Designing a minibinder against chemotaxis protein CheC

The target, CheC from Acidihalobacter, possibly a single domain of it: MNAAEMQVFVDATTHYFTQSTGLEAEVHAPYLSDTEVPDIFDYTGVISVVGEFRGCIYFSAPRAMMRHLLIEMGEQNHSDDYLLDMIGEIANTLSGNARRYFGPEFIISVPVSLKGELTDIRPPSDLRPYVIPVRWKSYRSVLVICVERG

The starting binder, 92 residues long: GLSPEERAERALERFRRVAREEYAERISDENLERFIRGARELIREAREAPDTPESRRRLSRELNRLLRKYGVPPIVVTPEFPDVQAVFTPKR

A model of the two together, with the target as the first chain:
């Protein structure tokens, strides 16, 4: 995938935060990472992509951001189960919105939701991931796209 | 081609192999096999489920619970095995 295609994810992310919270997120310009494991935060939602595409998409955010998102959505339960559900739902929504652009052969999995630092998330070794920094309120988070046409 | 059942079994076998080769110190053979048994059941549920946001959330919750219950490293999400995670997804 290329930098122009990353605009689809930038737009999807901007739309998600505005629609879900009423507040705009600052979605920064996508860049290619040289590291095989980009920086992640406390919670990570991971989507596998299959079909005419192959790879993964993940969204990672601090616990405080995830709690604040639940508050904005009127959810009073802030247990790890609810935070894990939320990070997975974000990953699913961002990936699903991109499907309109990439077509029906952009097939996304159900998300896996992870807590804590994870040395086990490994982008395909022959792909450089695109990193899309996302700031919502004072929180920093990241959307990582490591997908190729298969 | 392969039937859906055959694709799922091949995905689980690839998962077993990677878990034993790369994560042997993090998961016992016993817990790995318990995860695989639970995963087979979840895959059958996914085949019967409608492709709705609600079903996707339920299947995601169950997959995550299985991973945590048996101490499985999240290798199901590695780029080398995207087909493994896909087998837990409702068919369209």
């Amino acid at each position: 995938m290329n930098a122009a295609e990353m605009q689809v994810f930038v737009d999807a992310t901007t739309h998600y935060f505005t629609q879900s919270t009423g507040l705009e997120a600052e979605v920064h310009a996508p860049y290619l990472s040289d590291t095989e494991v980009p920086d992640i935060f406390d919670y990570t939602g991971v989507i596998s992509v299959v079909g005419e595409f192959r790879g993964c998409i993940y969204f990672s955010a601090p616990r405080a951001m995830m709690r604040h998102l639940l508050i904005e959505m009127g959810e009073q339960n802030h247990s790890d189960d609810y935070l894990l559900d939320m990070i997975g739902e974000i990953a699913n929504t961002l990936s699903g919105n991109a499907r309109r652009y990439f077509g029906p052969e952009f097939i996304i999995s159900v998300p896996v939701s992870l807590k804590g630092e994870l040395t086990d998330i490994r982008p395909p070794s022959d792909l450089r991931p695109y990193v899309i920094p996302v700031r919502w309120k004072s929180y920093r988070s990241v959307l990582v796209i490591c997908v190729e046409r298969g | 081609g392969l039937s859906p059942e055959e694709r799922a079994e091949r995905a689980l076998e690839r998962f077993r192999r990677v878990a034993r080769e790369e994560y042997a110190e993090r998961i016992s053979d016993e817990n790995l096999e318990r995860f695989i048994r639970g995963a087979r059941e979840l895959i059958r549920e996914a085949r019967e489920a409608p492709d709705t946001p609600e079903s996707r959330r339920r299947l995601s919750r169950e997959l995550n619970r299985l991973l945590r219950k048996y101490g499985v490293p999240p290798i199901v999400v590695t780029p080398e095995f995207p087909d493994v995670q896909a087998v837990f997804t409702p068919k369209r």

The binder sits mainly against the target's strands. Its helix 3 lies along target residues I108 to S113 and reaches the acidic target residues D85 and E89. Helix 4 meets target S48, V50 and R122 to P124, while helix 1 touches target D120. Below, residues belong to the binder unless marked as the target's. All structures and effects on binding are computed predictions, not measurements.

Q: If D83E goes into the binder, is the complex more or less stable?

A: More stable, the prediction says. In helix 4, D83 only grazes target V50. Glutamate carries the same charge one carbon farther out and forms a salt bridge with target R54, so the extra reach probably explains the gain. Elsewhere, R57 loses its salt bridge to target E89 and R56 its hydrogen bond to target N92. D83E is carried forward.

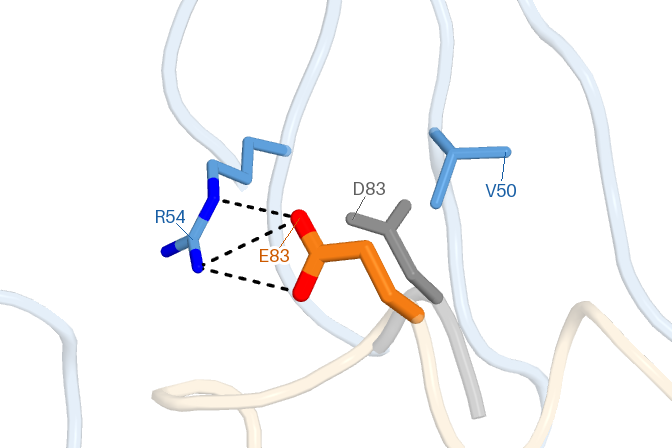
D83E beside target V50 and R54, with the old side chain gray, the new one orange and the target's residues blue. These views use one predicted model apiece and draw its polar contacts as dashes; the discussion ignores those that don't recur across predictions.

Q: Would E22Y + N64Y + F88V help or hurt the interaction?

A: Hurt, and badly: the variant has no reliable predicted placement on the target. In the best design so far, E22 in helix 1 pairs with target R122, and loop residue F88 brushes target V110. N64 in helix 3 rests against target V112 and S113 and hydrogen-bonds to the latter's backbone. A bulky tyrosine may not fit there, though this trial cannot separate the three changes. None is kept.

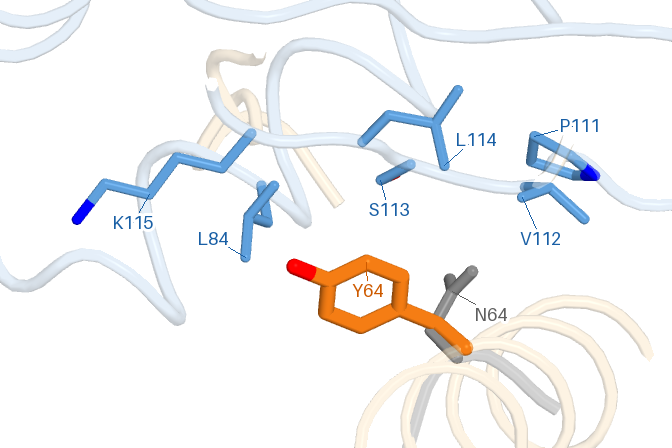
N64Y laid onto the earlier design's pose, near target P111, V112, S113 and L114.

Q: Is R56S + S60F + R61H likely to harm binding?

A: Yes, it is predicted to be very harmful, leaving no convincing bound arrangement. All three sit in helix 3. R56 hydrogen-bonds to the backbone of target I108 and S109, S60 to that of target P111, and R61 forms a salt bridge with target D85. Serine and histidine lack arginine's reach and dependable charge, while phenylalanine puts a large ring where a small hydroxyl fits. Any of these could matter, and all are dropped.

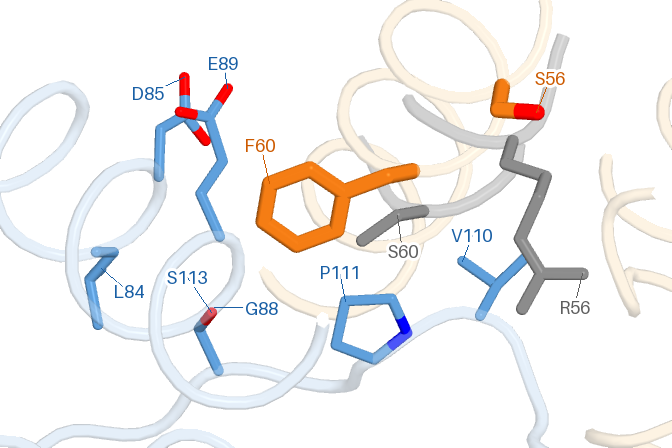
S60F and R56S with target residues including D85, E89, V110 and P111.

Q: Might you tell me whether Q85L makes this a weaker binder?

A: Not weaker, just about equivalent in the model. Q85 in helix 4 hydrogen-bonds to target S48 and S109 and to the backbone of target V46 and V110. Leucine gives up those bonds but still nestles against target S48, S109 and V112. Burying a nonpolar side chain may make up for the loss. The best design so far is unchanged.

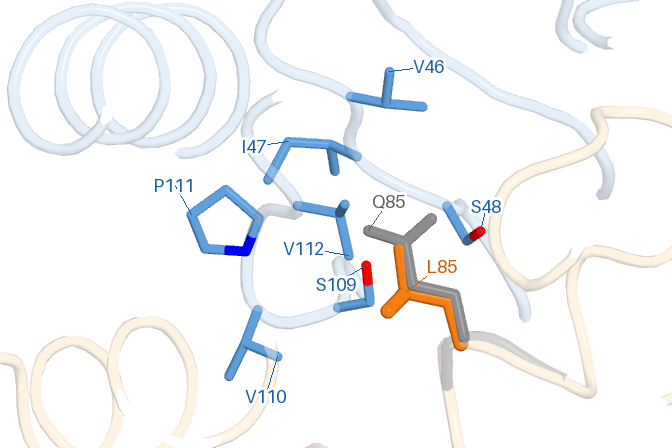
Q85L among target V46, S48, S109, V110 and V112.

Q: With E22R + P79E in the binder, is the complex more or less stable?

A: Far less stable, as computed. E22 has a salt bridge with target R122, whereas arginine, which shares that residue's charge, finds no lasting partner. P79 in helix 4 fits against target G55, C56, C146 and I121 to P124, but glutamate retains only target R122. Both the broken charge pair and a charge on a largely nonpolar patch are plausible costs. The changes are discarded.

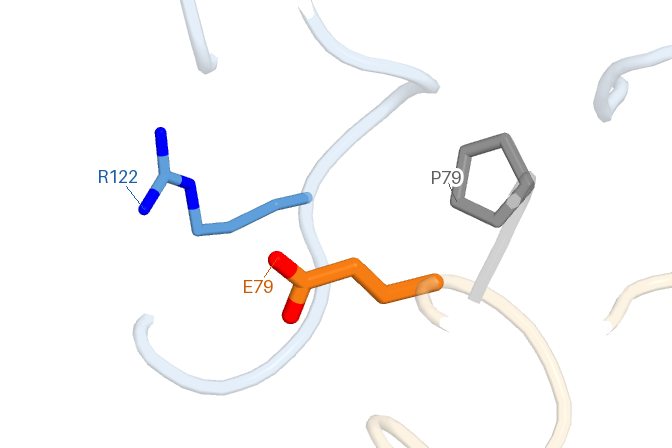
P79E and target R122, with the old binder laid onto the new pose.

Q: Would T78S help or hurt?

A: Neither, really, by prediction. This loop threonine only skims target D120 and R122, and serine similarly skims target I121 and R122, so the missing methyl group seems to matter little. R56 regains its hydrogen bond to target N92 without evident benefit. T78 stays.

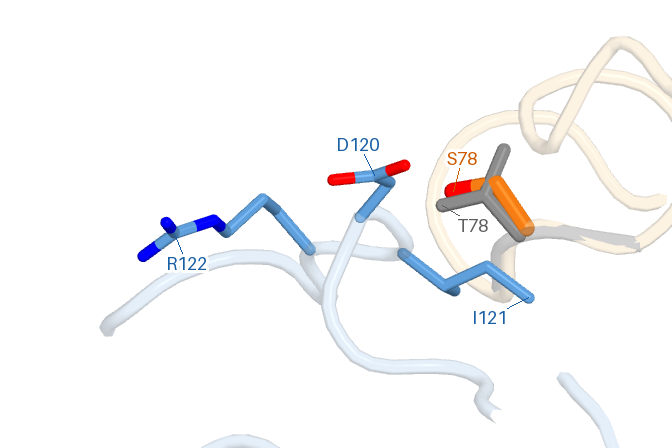
T78S beside target D120, I121 and R122.

Q: Is V76P + P82F + Q85L likely to be harmful?

A: No, it is expected to be beneficial, and the binder shifts on the target. V76 has no persistent contact, but proline in this loop position leans on target D120 and R122. In helix 4, P82 touches target V50, R54 and G55, while F82 reaches target V46, C56 and I121 and makes a backbone hydrogen bond to target S48. L85 trades glutamine's hydrogen bonds for packing that extends to target V46 and I47. D51 also gains a salt bridge with target R99.

Fuller cover of the nonpolar strand surface is a reasonable explanation. Q85L alone is neutral, so the gain seems to need at least one of its companions. All three changes are carried forward.

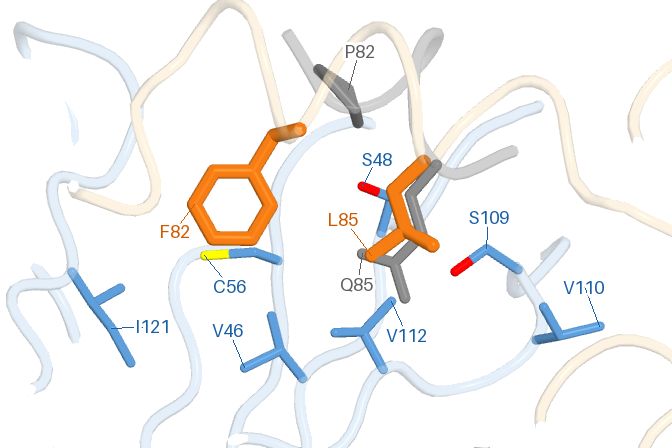
Q85L and P82F with target V46, S48, C56, V112 and I121.

Q: I wonder, does V77I make the binder weaker?

A: No, predicted binding is about the same. Loop residue V77 touches target I121 and forms backbone-to-backbone hydrogen bonds with target D120 and R122, much as neighboring strands do. Isoleucine, also branched next to the backbone, preserves all this and reaches target L114. The added contact brings no clear advantage, so valine remains.

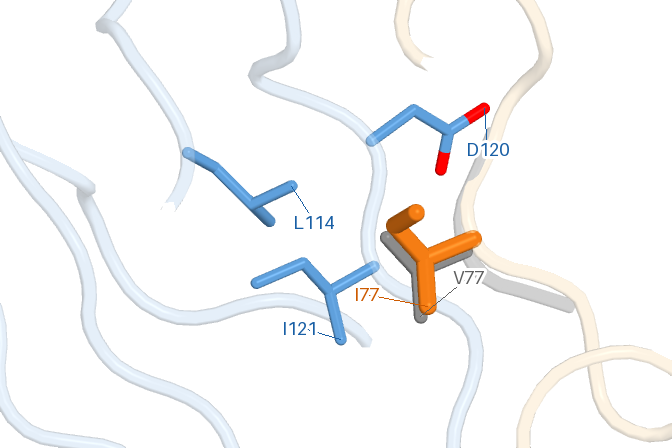
V77I next to target L114, D120 and I121.

Q: If V87L + T89V goes in, is the complex more or less stable?

A: More stable in the model, although the contacts do not show why. Position 87 in helix 4 has no sustained contact with either side chain, and loop position 89 lies against target I107 and S109 both before and after. Swapping threonine's hydroxyl for a methyl may suit the target's isoleucine, and leucine generally favors a helix more than valine does. Neither idea is tested separately. Both changes join the best design so far.

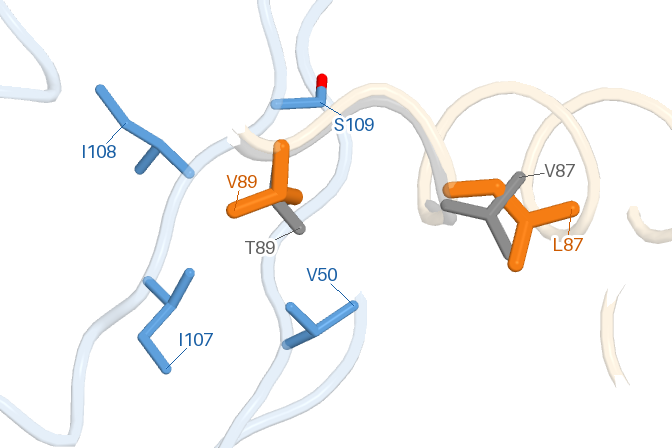
T89V and V87L with target V50, I107, I108 and S109.

Q: Would F82W help or hurt the interaction?

A: Neither, according to the prediction. Tryptophan keeps the contacts with target V46, C56 and P124 and the backbone bond to target S48. It exchanges target I121 and P123 for target I47 and Y58, and hydrogen-bonds to the backbone of target R122. This patch appears to accept either aromatic side chain. F82 is retained.

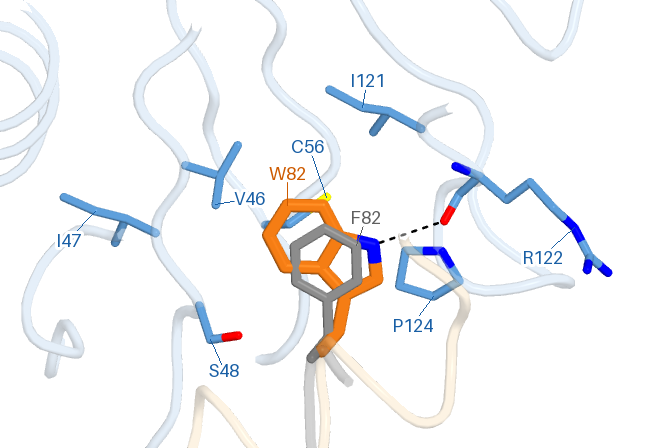
F82W among target V46, I47, C56, R122 and P124.

Q: Is P79W + F88M likely to harm binding?

A: Yes, harm is predicted. P79 sits against target R122 and P124, while the much larger tryptophan meets target G55 and P124. M88 preserves the backbone hydrogen bond that F88 makes with target V110. Elsewhere, S60 loses its packing against target V110, and L85 against target V112. The big ring may disturb the fit, though methionine could contribute too. Neither is adopted.

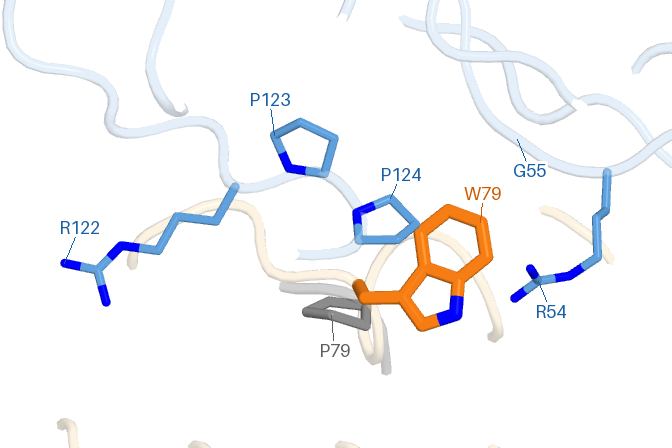
P79W near target G55, R122, P123 and P124.

Q: Could you tell me whether R26L + V77Y makes a weaker binder?

A: Yes, a far weaker one by prediction, with no trustworthy position on the target. R26 in helix 1 has no regular target contact in the best design so far, whereas V77 pairs with the backbone of target D120 and R122. Tyrosine may be too large to allow that pairing, but an effect of R26L on the binder's fold cannot be excluded. Both are set aside.

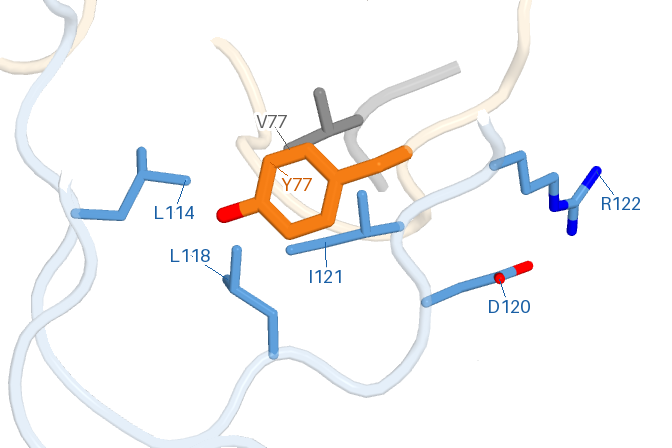
V77Y laid onto the earlier design's pose, near target L114, L118 and D120 to R122.

Q: Does R57H + V77D leave the complex more or less stable?

A: Less stable, as modelled. In helix 3, R57 hardly reaches target E89, while histidine contacts it and hydrogen-bonds to target D85. Aspartate at 77, however, loses valine's backbone pairing and its hold on target I121, and Y23 loses its hydrogen bond to target R122. An acid beside target D120 and the nonpolar target I121 seems the likelier cause. The pair is not kept.

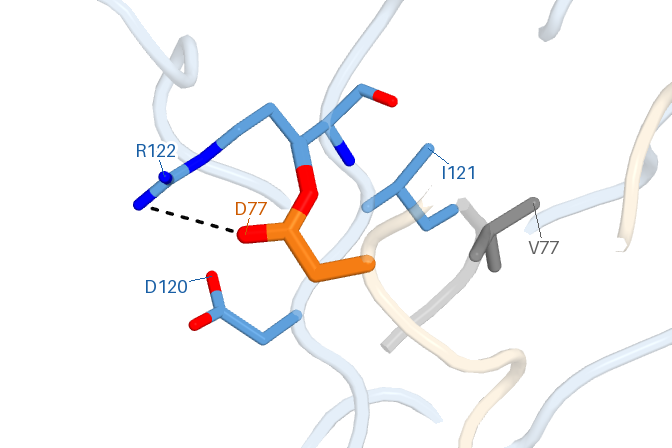
V77D beside target D120, I121 and R122, with the old binder laid onto the new pose.

Q: Would L85V help or hurt?

A: Neither to any real degree, the model suggests. The shorter valine still touches target S48 and V112 but no longer reaches target V46, I47 or S109. Those additional contacts appear dispensable here, consistent with the earlier tie between glutamine and leucine. L85 stays.

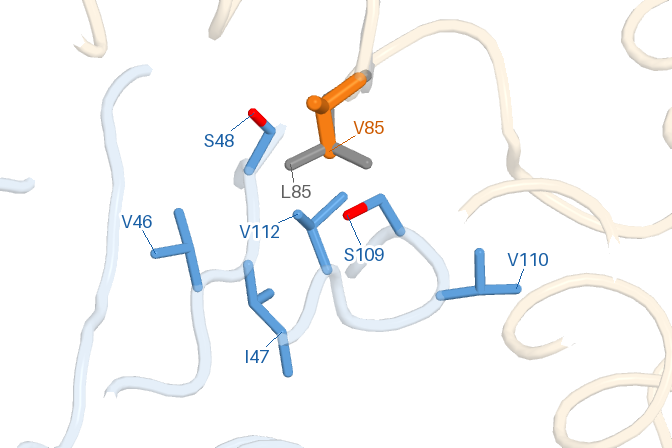
L85V with target V46, I47, S48, S109 and V112.

Q: Is Y23F + V77D + L85V likely to be harmful?

A: Yes, severely so in the prediction. Phenylalanine lacks the hydroxyl of Y23 in helix 1, and the hydrogen bond to target R122 disappears. D77 loses the backbone pairing and puts its negative charge near that of target D120. V85 again keeps only target S48 and V112. Since L85V alone is neutral, suspicion falls on the other two, which loosen the same target strand, although the effects may compound. All are dropped.

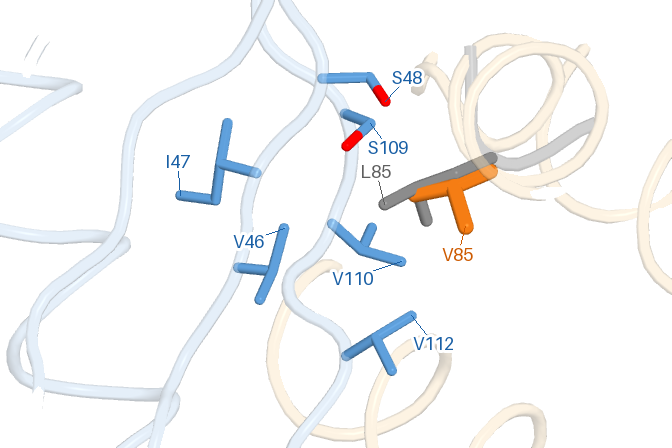
L85V shown against target S48, V112 and their neighbors.

Q: I wonder whether P4R + V77I + P79F weakens the binder?

A: Yes, weaker binding is expected. Position 4 in helix 1 makes no lasting target contact either way, and I77 behaves as in its neutral solo trial. Phenylalanine at 79 keeps target P124 but loses target R122, and Y23's hydrogen bond to that arginine also goes. Losing the compact, rigid proline is a plausible cause, though P4R is not tested alone. These changes are not taken up.

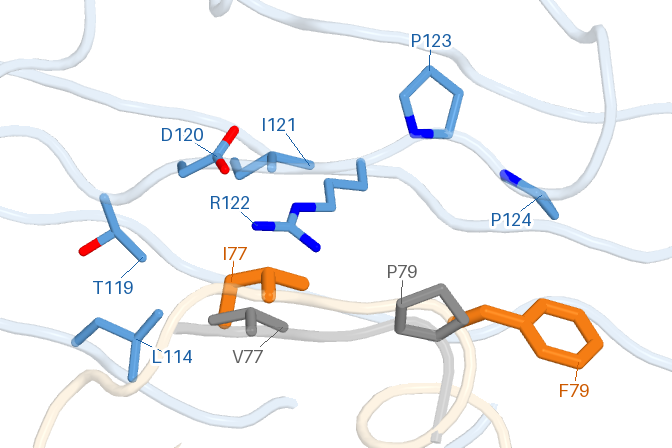
V77I and P79F with target L114, I121, R122 and P124.

Q: If P73D + T78V + A86G goes into the binder, is the complex more or less stable?

A: About equally stable, as computed. All three make only glancing contact before and after: loop positions 73 and 78 with target L114 and R122 respectively, and helix 4 position 86 with target S48, V50 and S109. That probably explains their tolerance. The best design so far stands.

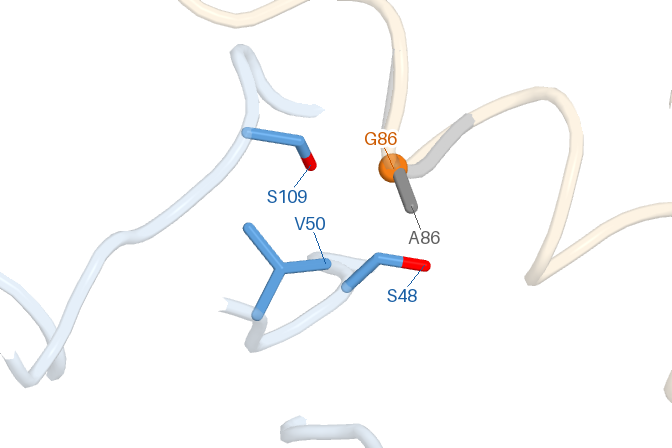
A86G near target S48, V50 and S109.

The overall best design carries V76P + P82F + D83E + Q85L + V87L + T89V and is predicted to bind far better than the start: GLSPEERAERALERFRRVAREEYAERISDENLERFIRGARELIREAREAPDTPESRRRLSRELNRLLRKYGVPPIPVTPEFFEVLALFVPKR

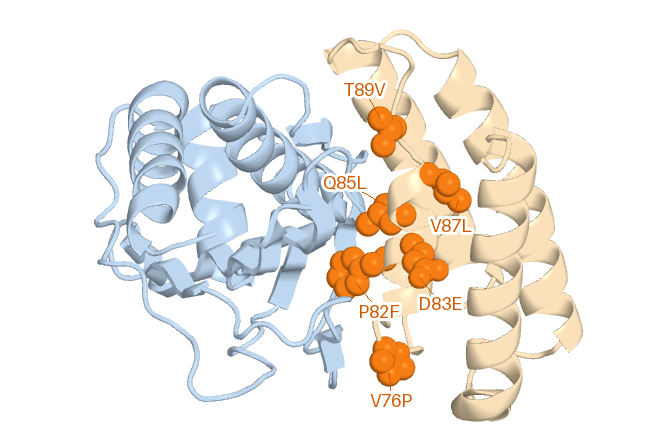
The whole final complex, with the target pale blue, the binder pale orange and the side chains that differ from the start as orange spheres.

For this target, the predictions favor nonpolar cover of the strands, held in place by hydrogen bonds to the target's backbone. Phenylalanine or tryptophan at 82 suits the patch around target V46 and C56. Valine or isoleucine at 77 lies on target I121 while its backbone pairs with target D120 and R122. Position 85 accepts leucine or valine, and P76 and V89, each introduced with other changes, cover target D120 and I107 respectively.

Around these, the favored design keeps R56, a small S60 and N64 bonded to the target's backbone, R61 paired with target D85, D51 with target R99, and Y23 bonded to target R122. Glutamate at 83 helps when introduced, although its salt bridge is absent from the final interface.

The predictions disfavor combinations that put aspartate or tyrosine at 77, replace P79, remove the acid at 22, or bring large rings to 60 or 64, though none of these is tested alone. The lightly touching positions 73, 78 and 86 appear to leave more freedom.